Swapping residues in a minibinder against a DUF2470 domain-containing protein

The target is a DUF2470 domain-containing protein: MESTPRIARSILSCPRGGNVVIDGIPYSMEELEMQGFADDGGRPTFLCPPEQRMAYAGRRGSHVVLVLQGALGDREAVRLTGTLRWLRTDACTCCETEWEEVVMDVSHVMLVRPTGEAVPIPLDAFTDRDLDLNDGVIHRNQDHLNNHHGNELREAVATRSYIPVESILAAQITGLCADGFDFQWVDEHGAHSARTTFDRPARTPEDLVAGVRKALAAEIC

The starting binder is: SKEEKYRKIALEGIAEAFKVHGGIKNPEEFYEEALKFVEEKFKNENLDDLDPDKVLEIFQKALQ

Predicted structure:
């Protein structure tokens, strides 16, 4: 079974939703209108528009409580306590859009069970880089590939199976994991399953993405 | 031909169900769900002659 720190990191990596309490005032993640949210080794990172509430909170070093609900499993939540810190203003060189990068310096971590039981997690365990690759990262990448790279998957199936890509009506990754992925497709003969194994098992999220890129022979996010 | 058109429409319905459900996890459960998509495709084409046994035959040959 997954350890408590790994479960908590998986939730941080793929949250369904959440709330942020900034200096005692609660906000939903939707209200904050963030451009992005990421996990950097157990450190939540927020990308937000200039002059937005989160950016000001980061510059002030506000106290924050972040509660995230998991997208997977039994509806567990993770609660993080700490302070916000502004890092930098970044910009896209092609569209000139600016955003503020704000991180959370985490001081306390709790896993909240569906029963309401709160389980403390040692910070050193939560920030262990061996947890960077987790079920949340895997689920997020599988969803992204299926939602945004279906054509690349169809092309890879066509090449592998020596059939015209036009004959493939749909293709899906059905089981991404550290050592490869299972996939299925539908063509004029029906539904088919196959598996591709990576050259090396992925140990990091970057390894996972690189393995998929190589297996699909395609540029993906 | 009429049979080729039938098969194409049935496969398009199966493919649509496949996309919505993210693949096939349980073939029997998937087939029951897929029939709903195929049925809708036939209605949209004004074809009232859905034959579940033909759709099942198309699907089962693919699972070999």
């Amino acid at each position: 079974m997954e350890s408590t720190p790994r479960i908590a990191r998986s939730i941080l990596s793929c949250p369904r939703g959440g709330n942020v309490v900034i200096d005692g005032i609660p906000y939903s993640m939707e209200e904050l209108e963030m451009q992005g949210f990421a996990d950097d080794g157990g450190r939540p990172t927020f990308l937000c528009p200039p002059e937005q509430r989160m950016a000001y909170a980061g510059r002030r070093g506000s106290h924050v409580v972040l509660v995230l609900q998991g997208a997977l499993g039994d509806r567990e939540a993770v609660r993080l306590t700490g302070t916000l810190r502004w890092l930098r203003t970044d910009a896209c060189t092609c569209c000139e859009t600016e955003w503020e990068e704000v991180v959370m310096d985490v001081s306390h971590v709790m896993l909240v069970r569906p029963t309401g039981e709160a389980v403390p997690i040692p910070l050193d365990a939560f920030t262990d880089r061996d947890l960077d690759l987790n079920d949340g990262v895997i689920h997020r990448n599988q969803d992204h590939l299926n939602n945004h790279h279906g054509n690349e998957l169809r092309e890879a199936v066509a090449t592998r199976s020596y059939i015209p890509v036009e004959s493939i009506l749909a293709a899906q990754i059905t089981g991404l994991c550290a050592d490869g992925f299972d996939f299925q497709w539908v063509d004029e003969h029906g539904a088919h399953s196959a598996r591709t194994t990576f050259d090396r098992p992925a140990r990091t999220p970057e390894d996972l993405v690189a393995g998929v890129r190589k297996a699909l022979a395609a540029e993906i996010c | 031909s009429k049979e080729e058109k039938y098969r194409k429409i049935a496969l398009e319905g199966i493919a649509e169900a496949f996309k919505v459900h993210g693949g096939i996890k349980n073939p029997e459960e998937f087939y029951e769900e897929a029939l709903k998509f195929v049925e809708e495709k036939f209605k949209n084409e004004n074809l009232d002659d859905l034959d579940p046994d033909k759709v099942l035959e198309i699907f089962q040959k693919a699972l070999q």

Every structure and outcome here comes from computation, not from measurement.

Q: Binder L11, in the first helix, rests against target E188. Does swapping L to H at position 11 damage predicted binding?

A: It does; predicted binding suffers. The candidate cannot be placed reliably on the target, so its contacts are unknown. The more polar histidine may be a poor substitute for leucine's greasy surface.

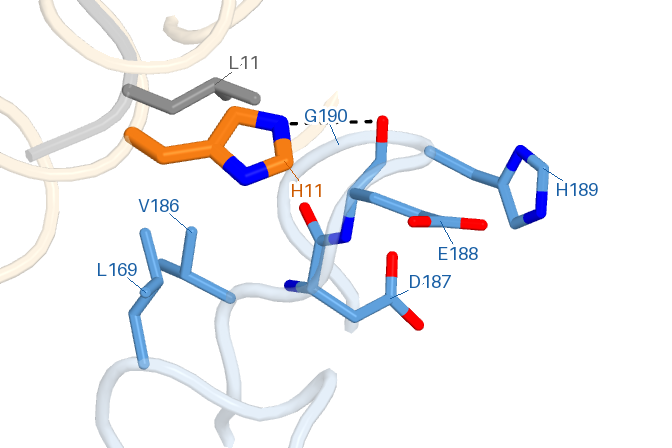
L to H at position 11, with the old side chain gray, the new one orange and target residues, including V186, E188 and G190, blue. These views use one predicted model apiece and draw its polar contacts as dashes; only those that persist from model to model count as bonds in the text.

Q: Binder G23, in a loop, grazes target Q172, T174 and Q184. Would G to L at position 23 strengthen the modelled grip?

A: No, the modelled grip weakens, and no dependable binding arrangement emerges. The loop may need glycine's small size or backbone freedom.

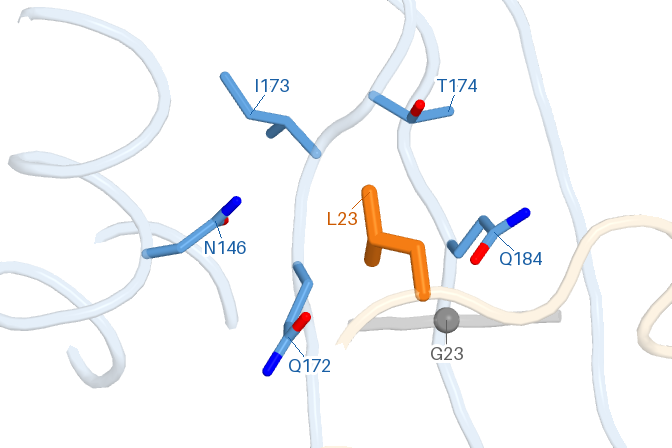
G to L at position 23, near target Q172, T174 and Q184.

Q: Binder I14, in the first helix, makes no consistent contact with the target. In which direction does I to L at position 14 push predicted binding?

A: Upward, and this candidate becomes the current lead. The binder shifts, with L14 meeting target V186 and A191. Binder L11 gains target V186 and G190, and binder P27 gains target A191, while binder F18 loses target A171. Leucine branches farther from the backbone than isoleucine, which may let it fit this nonpolar patch.

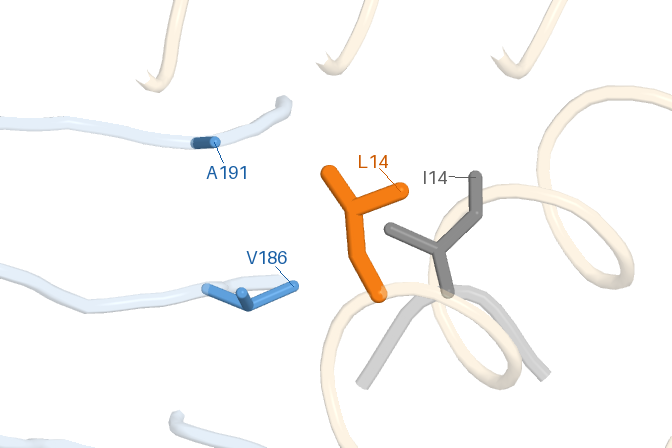
I to L at position 14, beside target V186 and A191.

Q: Binder K19, in the first helix, has no regular target partner in the current lead. Does K to I at position 19 harm computed binding?

A: It does; computed binding suffers badly, and the binder's placement becomes uncertain. The contacts do not explain the loss.

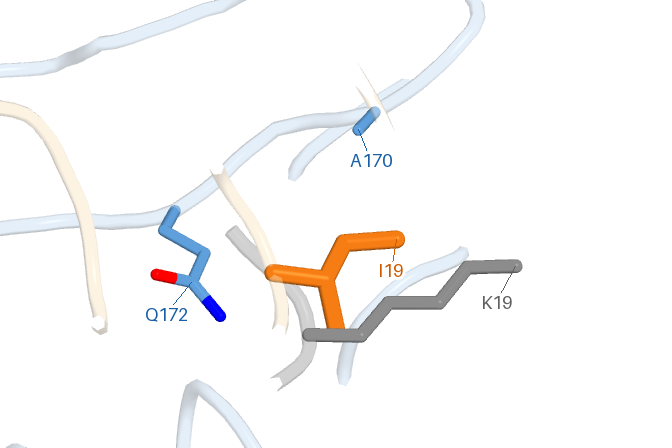
K to I at position 19, with target A170 and Q172.

Q: Binder G23 still brushes target Q172, T174 and Q184 from its loop. Would G to N at position 23 tighten the predicted hold?

A: No, the predicted hold loosens, with no trustworthy picture of the complex. Asparagine tolerates many backbone shapes that glycine adopts, so the trouble may be the added bulk.

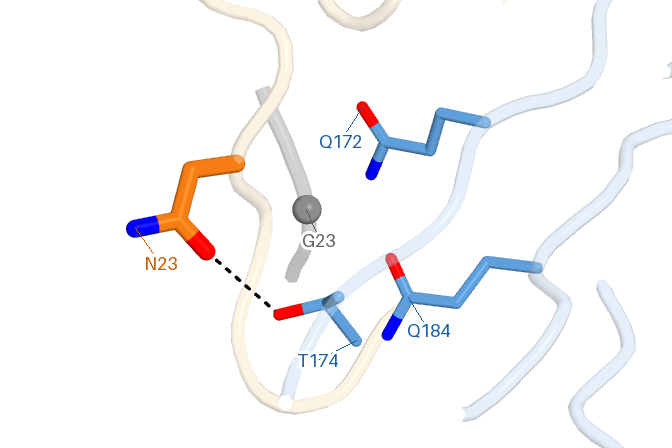
G to N at position 23, with target Q172, T174 and Q184.

Q: Binder E28, in the second helix, only skims target A191, H192 and S193. Which way does E to Y at position 28 move expected binding?

A: Sharply downward, leaving no clear docking position. A large aromatic ring may suit the target's polar H192 and S193 less well than a flexible acid does.

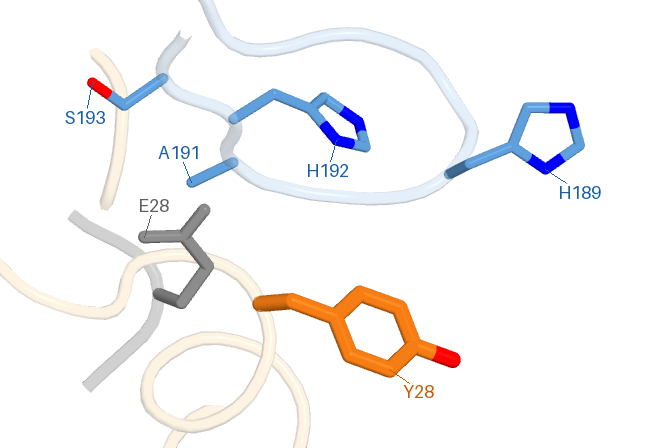
E to Y at position 28, near target A191, H192 and S193.

Q: Binder E28 lies at the fringe of target A191, H192 and S193. Does E to D at position 28 damage modelled binding?

A: It does; modelled binding falls, though less than with tyrosine, and the new contacts cannot be read reliably. Aspartate keeps the charge but is a carbon shorter, suggesting that reach matters too.

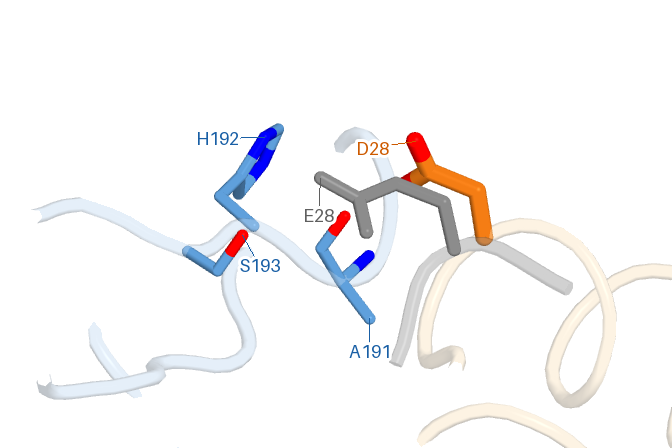
E to D at position 28, with target A191, H192 and S193.

Q: Would E to F at position 28, replacing the same light contact with target A191, H192 and S193, strengthen the computed grip?

A: No, the computed grip is far weaker, and the binder finds no convincing seat. Phenylalanine lacks tyrosine's hydroxyl, so their shared problem is probably the ring's bulk or the missing acid.

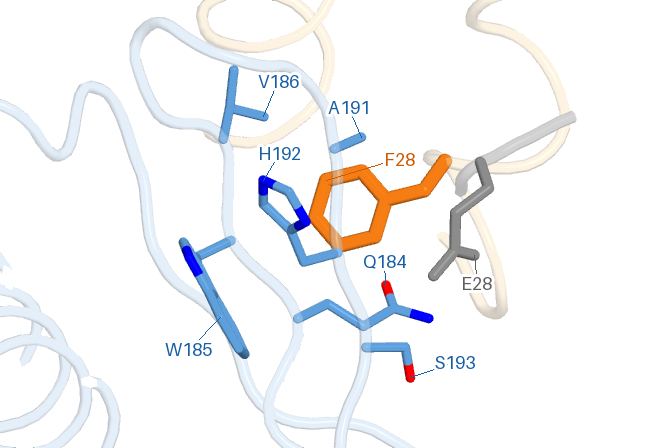
E to F at position 28, overlaid on the earlier design's pose, with target residues including A191, H192 and S193.

Q: Binder F18, in the first helix, lies across target A170, Q172, Q184, W185 and V186. In which direction does F to S at position 18 push predicted binding?

A: Steeply downward, and how the chains meet is left unresolved. Small, polar serine probably cannot cover the strand surface that phenylalanine buries.

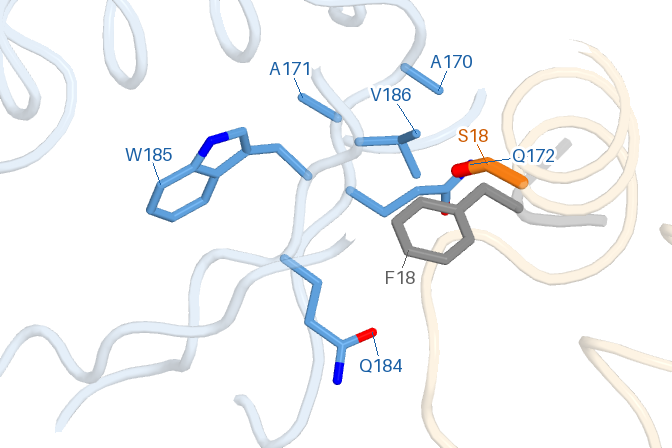
F to S at position 18, overlaid on the earlier design's pose, with target residues including A170, Q172 and W185.

Q: Binder Y31, in the second helix, leans on target G190. Does Y to V at position 31 hurt expected binding?

A: It does; expected binding drops, and the candidate's orientation is in doubt. Glycine leaves the target backbone open to a flat ring, and valine may be too short to reach it.

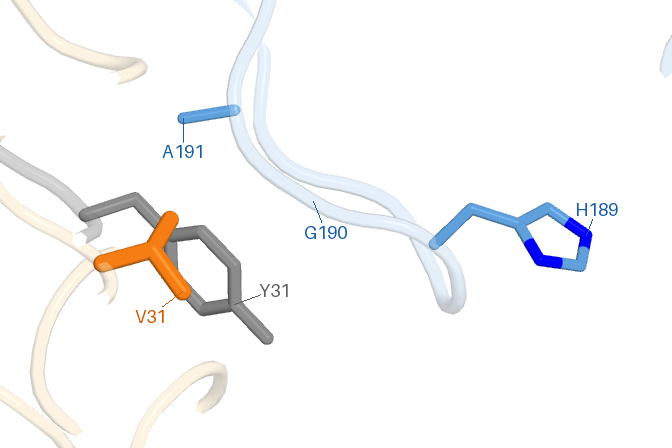
Y to V at position 31, near target H189, G190 and A191.

Q: Binder G23 makes glancing contact with target Q172, T174 and Q184. With binder L14 now in place, would G to L at position 23 strengthen the modelled grip?

A: No, the modelled grip weakens. This time the binder can be placed, and its L23 backbone hydrogen-bonds to target Q184. That bond does not use the leucine side chain and apparently fails to make up for losing glycine.

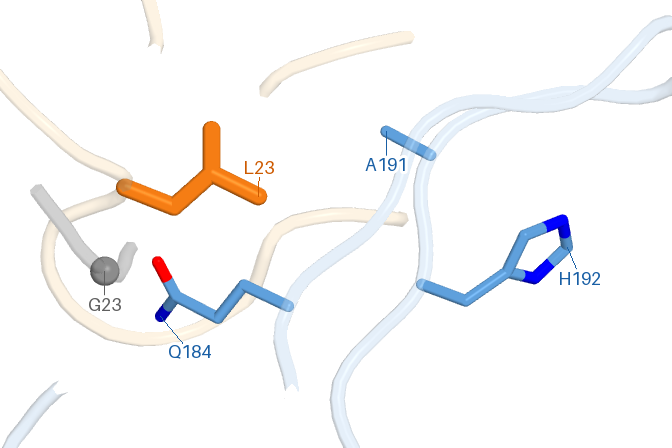
G to L at position 23, with the old binder overlaid on the new pose beside target Q184, A191 and H192.

Q: Binder P27, in the second helix, sits against target Q184, A191, H192 and S193. Which way does P to V at position 27 send computed binding?

A: Upward, so V27 joins L14 in the current lead. V27 keeps target Q184, A191 and H192 but not S193, which gains a hydrogen bond from binder E28. Binder Y31 reaches target A191, and binder F18 regains target A171. Replacing rigid proline may let the helix settle more closely along the target strand.

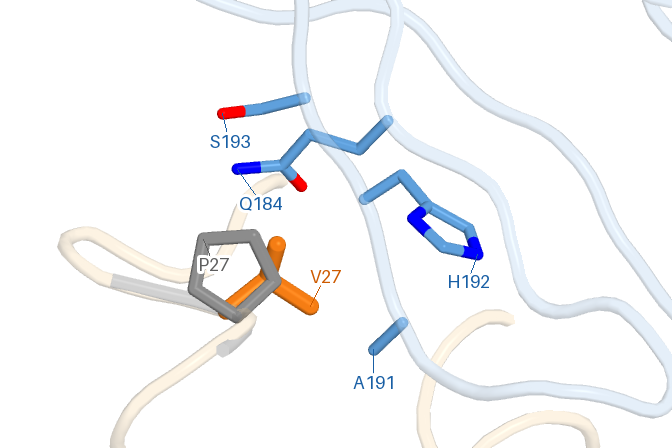
P to V at position 27, with target Q184, A191, H192 and S193.

Q: Binder F18 now covers target A170, A171, Q172, Q184, W185 and V186. Does F to Y at position 18 damage predicted binding?

A: It does; predicted binding suffers greatly, and no reliable fit is found. The added hydroxyl may be crowded, or buried without a hydrogen-bond partner.

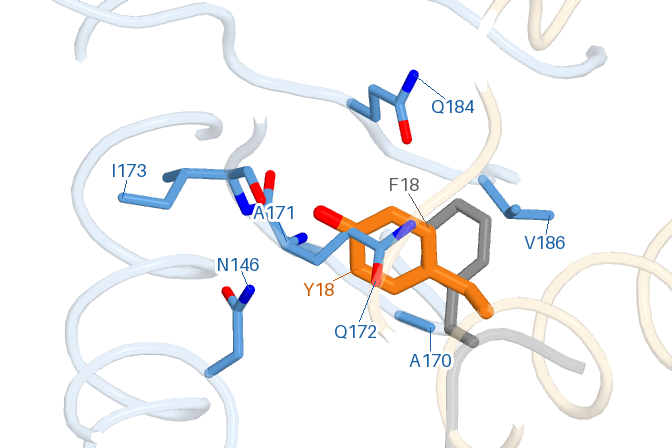
F to Y at position 18, overlaid on the earlier design's pose, with target residues including A171, Q172 and Q184.

Q: Binder E28 now presses on target H192 and hydrogen-bonds to both the backbone and side chain of target S193. Would E to V at position 28 firm up the expected hold?

A: No, the expected hold is much weaker, and the binding geometry is unclear. Valine's side chain cannot form those hydrogen bonds, which likely contributes to the loss.

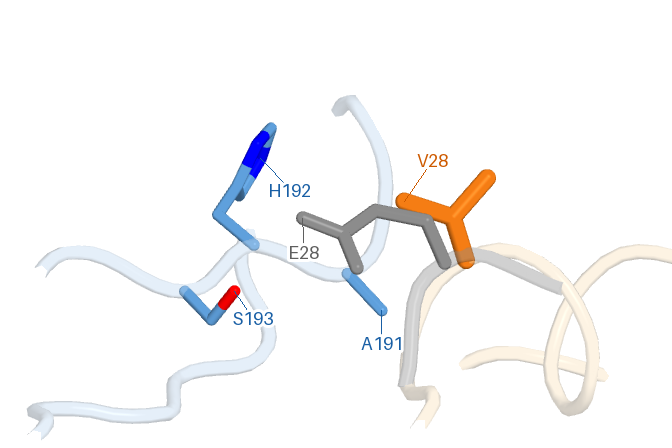
E to V at position 28, overlaid on the earlier design's pose, with target A191, H192 and S193.

Q: Binder F18 spans target A170 to Q172 and Q184 to V186. In which direction does F to W at position 18 push modelled binding?

A: Downward. W18 keeps those contacts and adds a hydrogen bond to target Q172, but binder E28 loses its bonds to target S193. The larger ring may nudge the binder out of alignment, costing more than it gains.

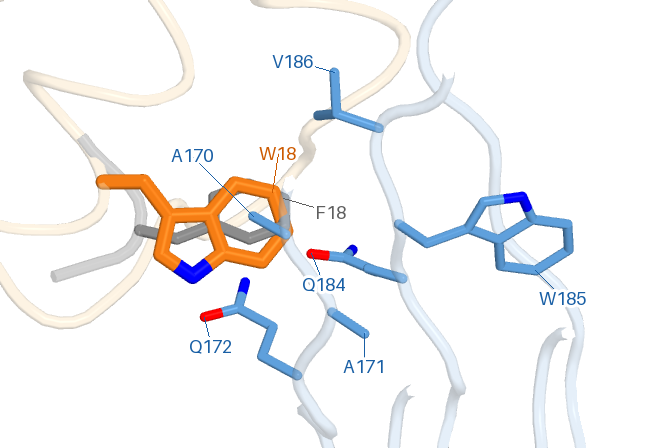
F to W at position 18, with target A170 to Q172 and Q184 to V186.

Q: Binder F18 touches the same target stretches, A170 to Q172 and Q184 to V186. Does F to L at position 18 harm computed binding?

A: It doesn't; computed binding improves, and the swap is kept. L18 gives up target A171 and V186 but holds the rest. Binder A15 now meets target V186, binder K19 meets target A170, and binder R7 hydrogen-bonds to the backbone of target E188. A smaller, still hydrophobic side chain may let the whole helix lie closer.

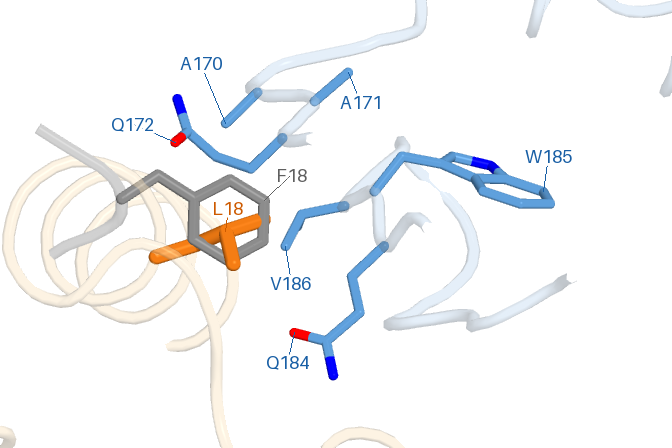
F to L at position 18, with target A170 to Q172 and Q184 to V186.

The best design carries I to L at position 14, F to L at position 18 and P to V at position 27: SKEEKYRKIALEGLAEALKVHGGIKNVEEFYEEALKFVEEKFKNENLDDLDPDKVLEIFQKALQ

It is predicted to bind far better than the starting binder, with moderate confidence in the modelled interface.

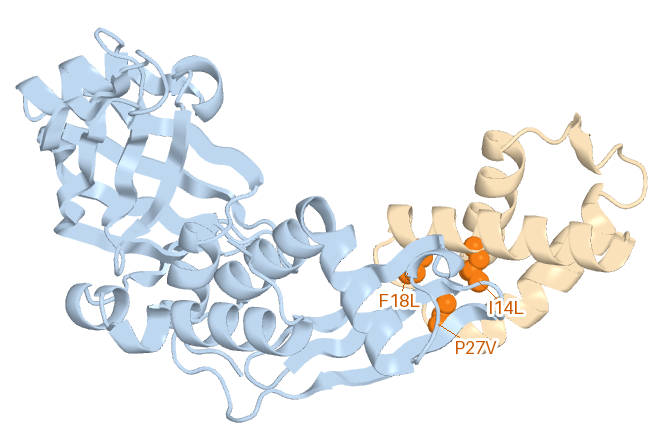
The whole final complex, with the target pale blue, the binder pale orange and the side chains that differ from the start as orange spheres.

Against this target, the predictions favor medium-sized aliphatic side chains lying on its strands: binder L11 and L14 around target V186, binder L18 on target A170, Q172, Q184 and W185, and binder V27 on target Q184 and A191. The binder's small A15 fits against target L169 and V186, and its aromatic Y31 covers target G190 and A191. Hydrogen bonds complete the interface, from binder R7 and E28 to the backbones of target E188 and S193 respectively, and from the backbone of binder I24 to target Q184.

The predictions also favor keeping the binder's glycine at 23, lysine at 19 and full-length glutamate at 28. They argue against histidine at 11, serine or larger aromatics at 18, isoleucine at 19, added bulk at 23, shorter or aromatic residues at 28, and valine at 31.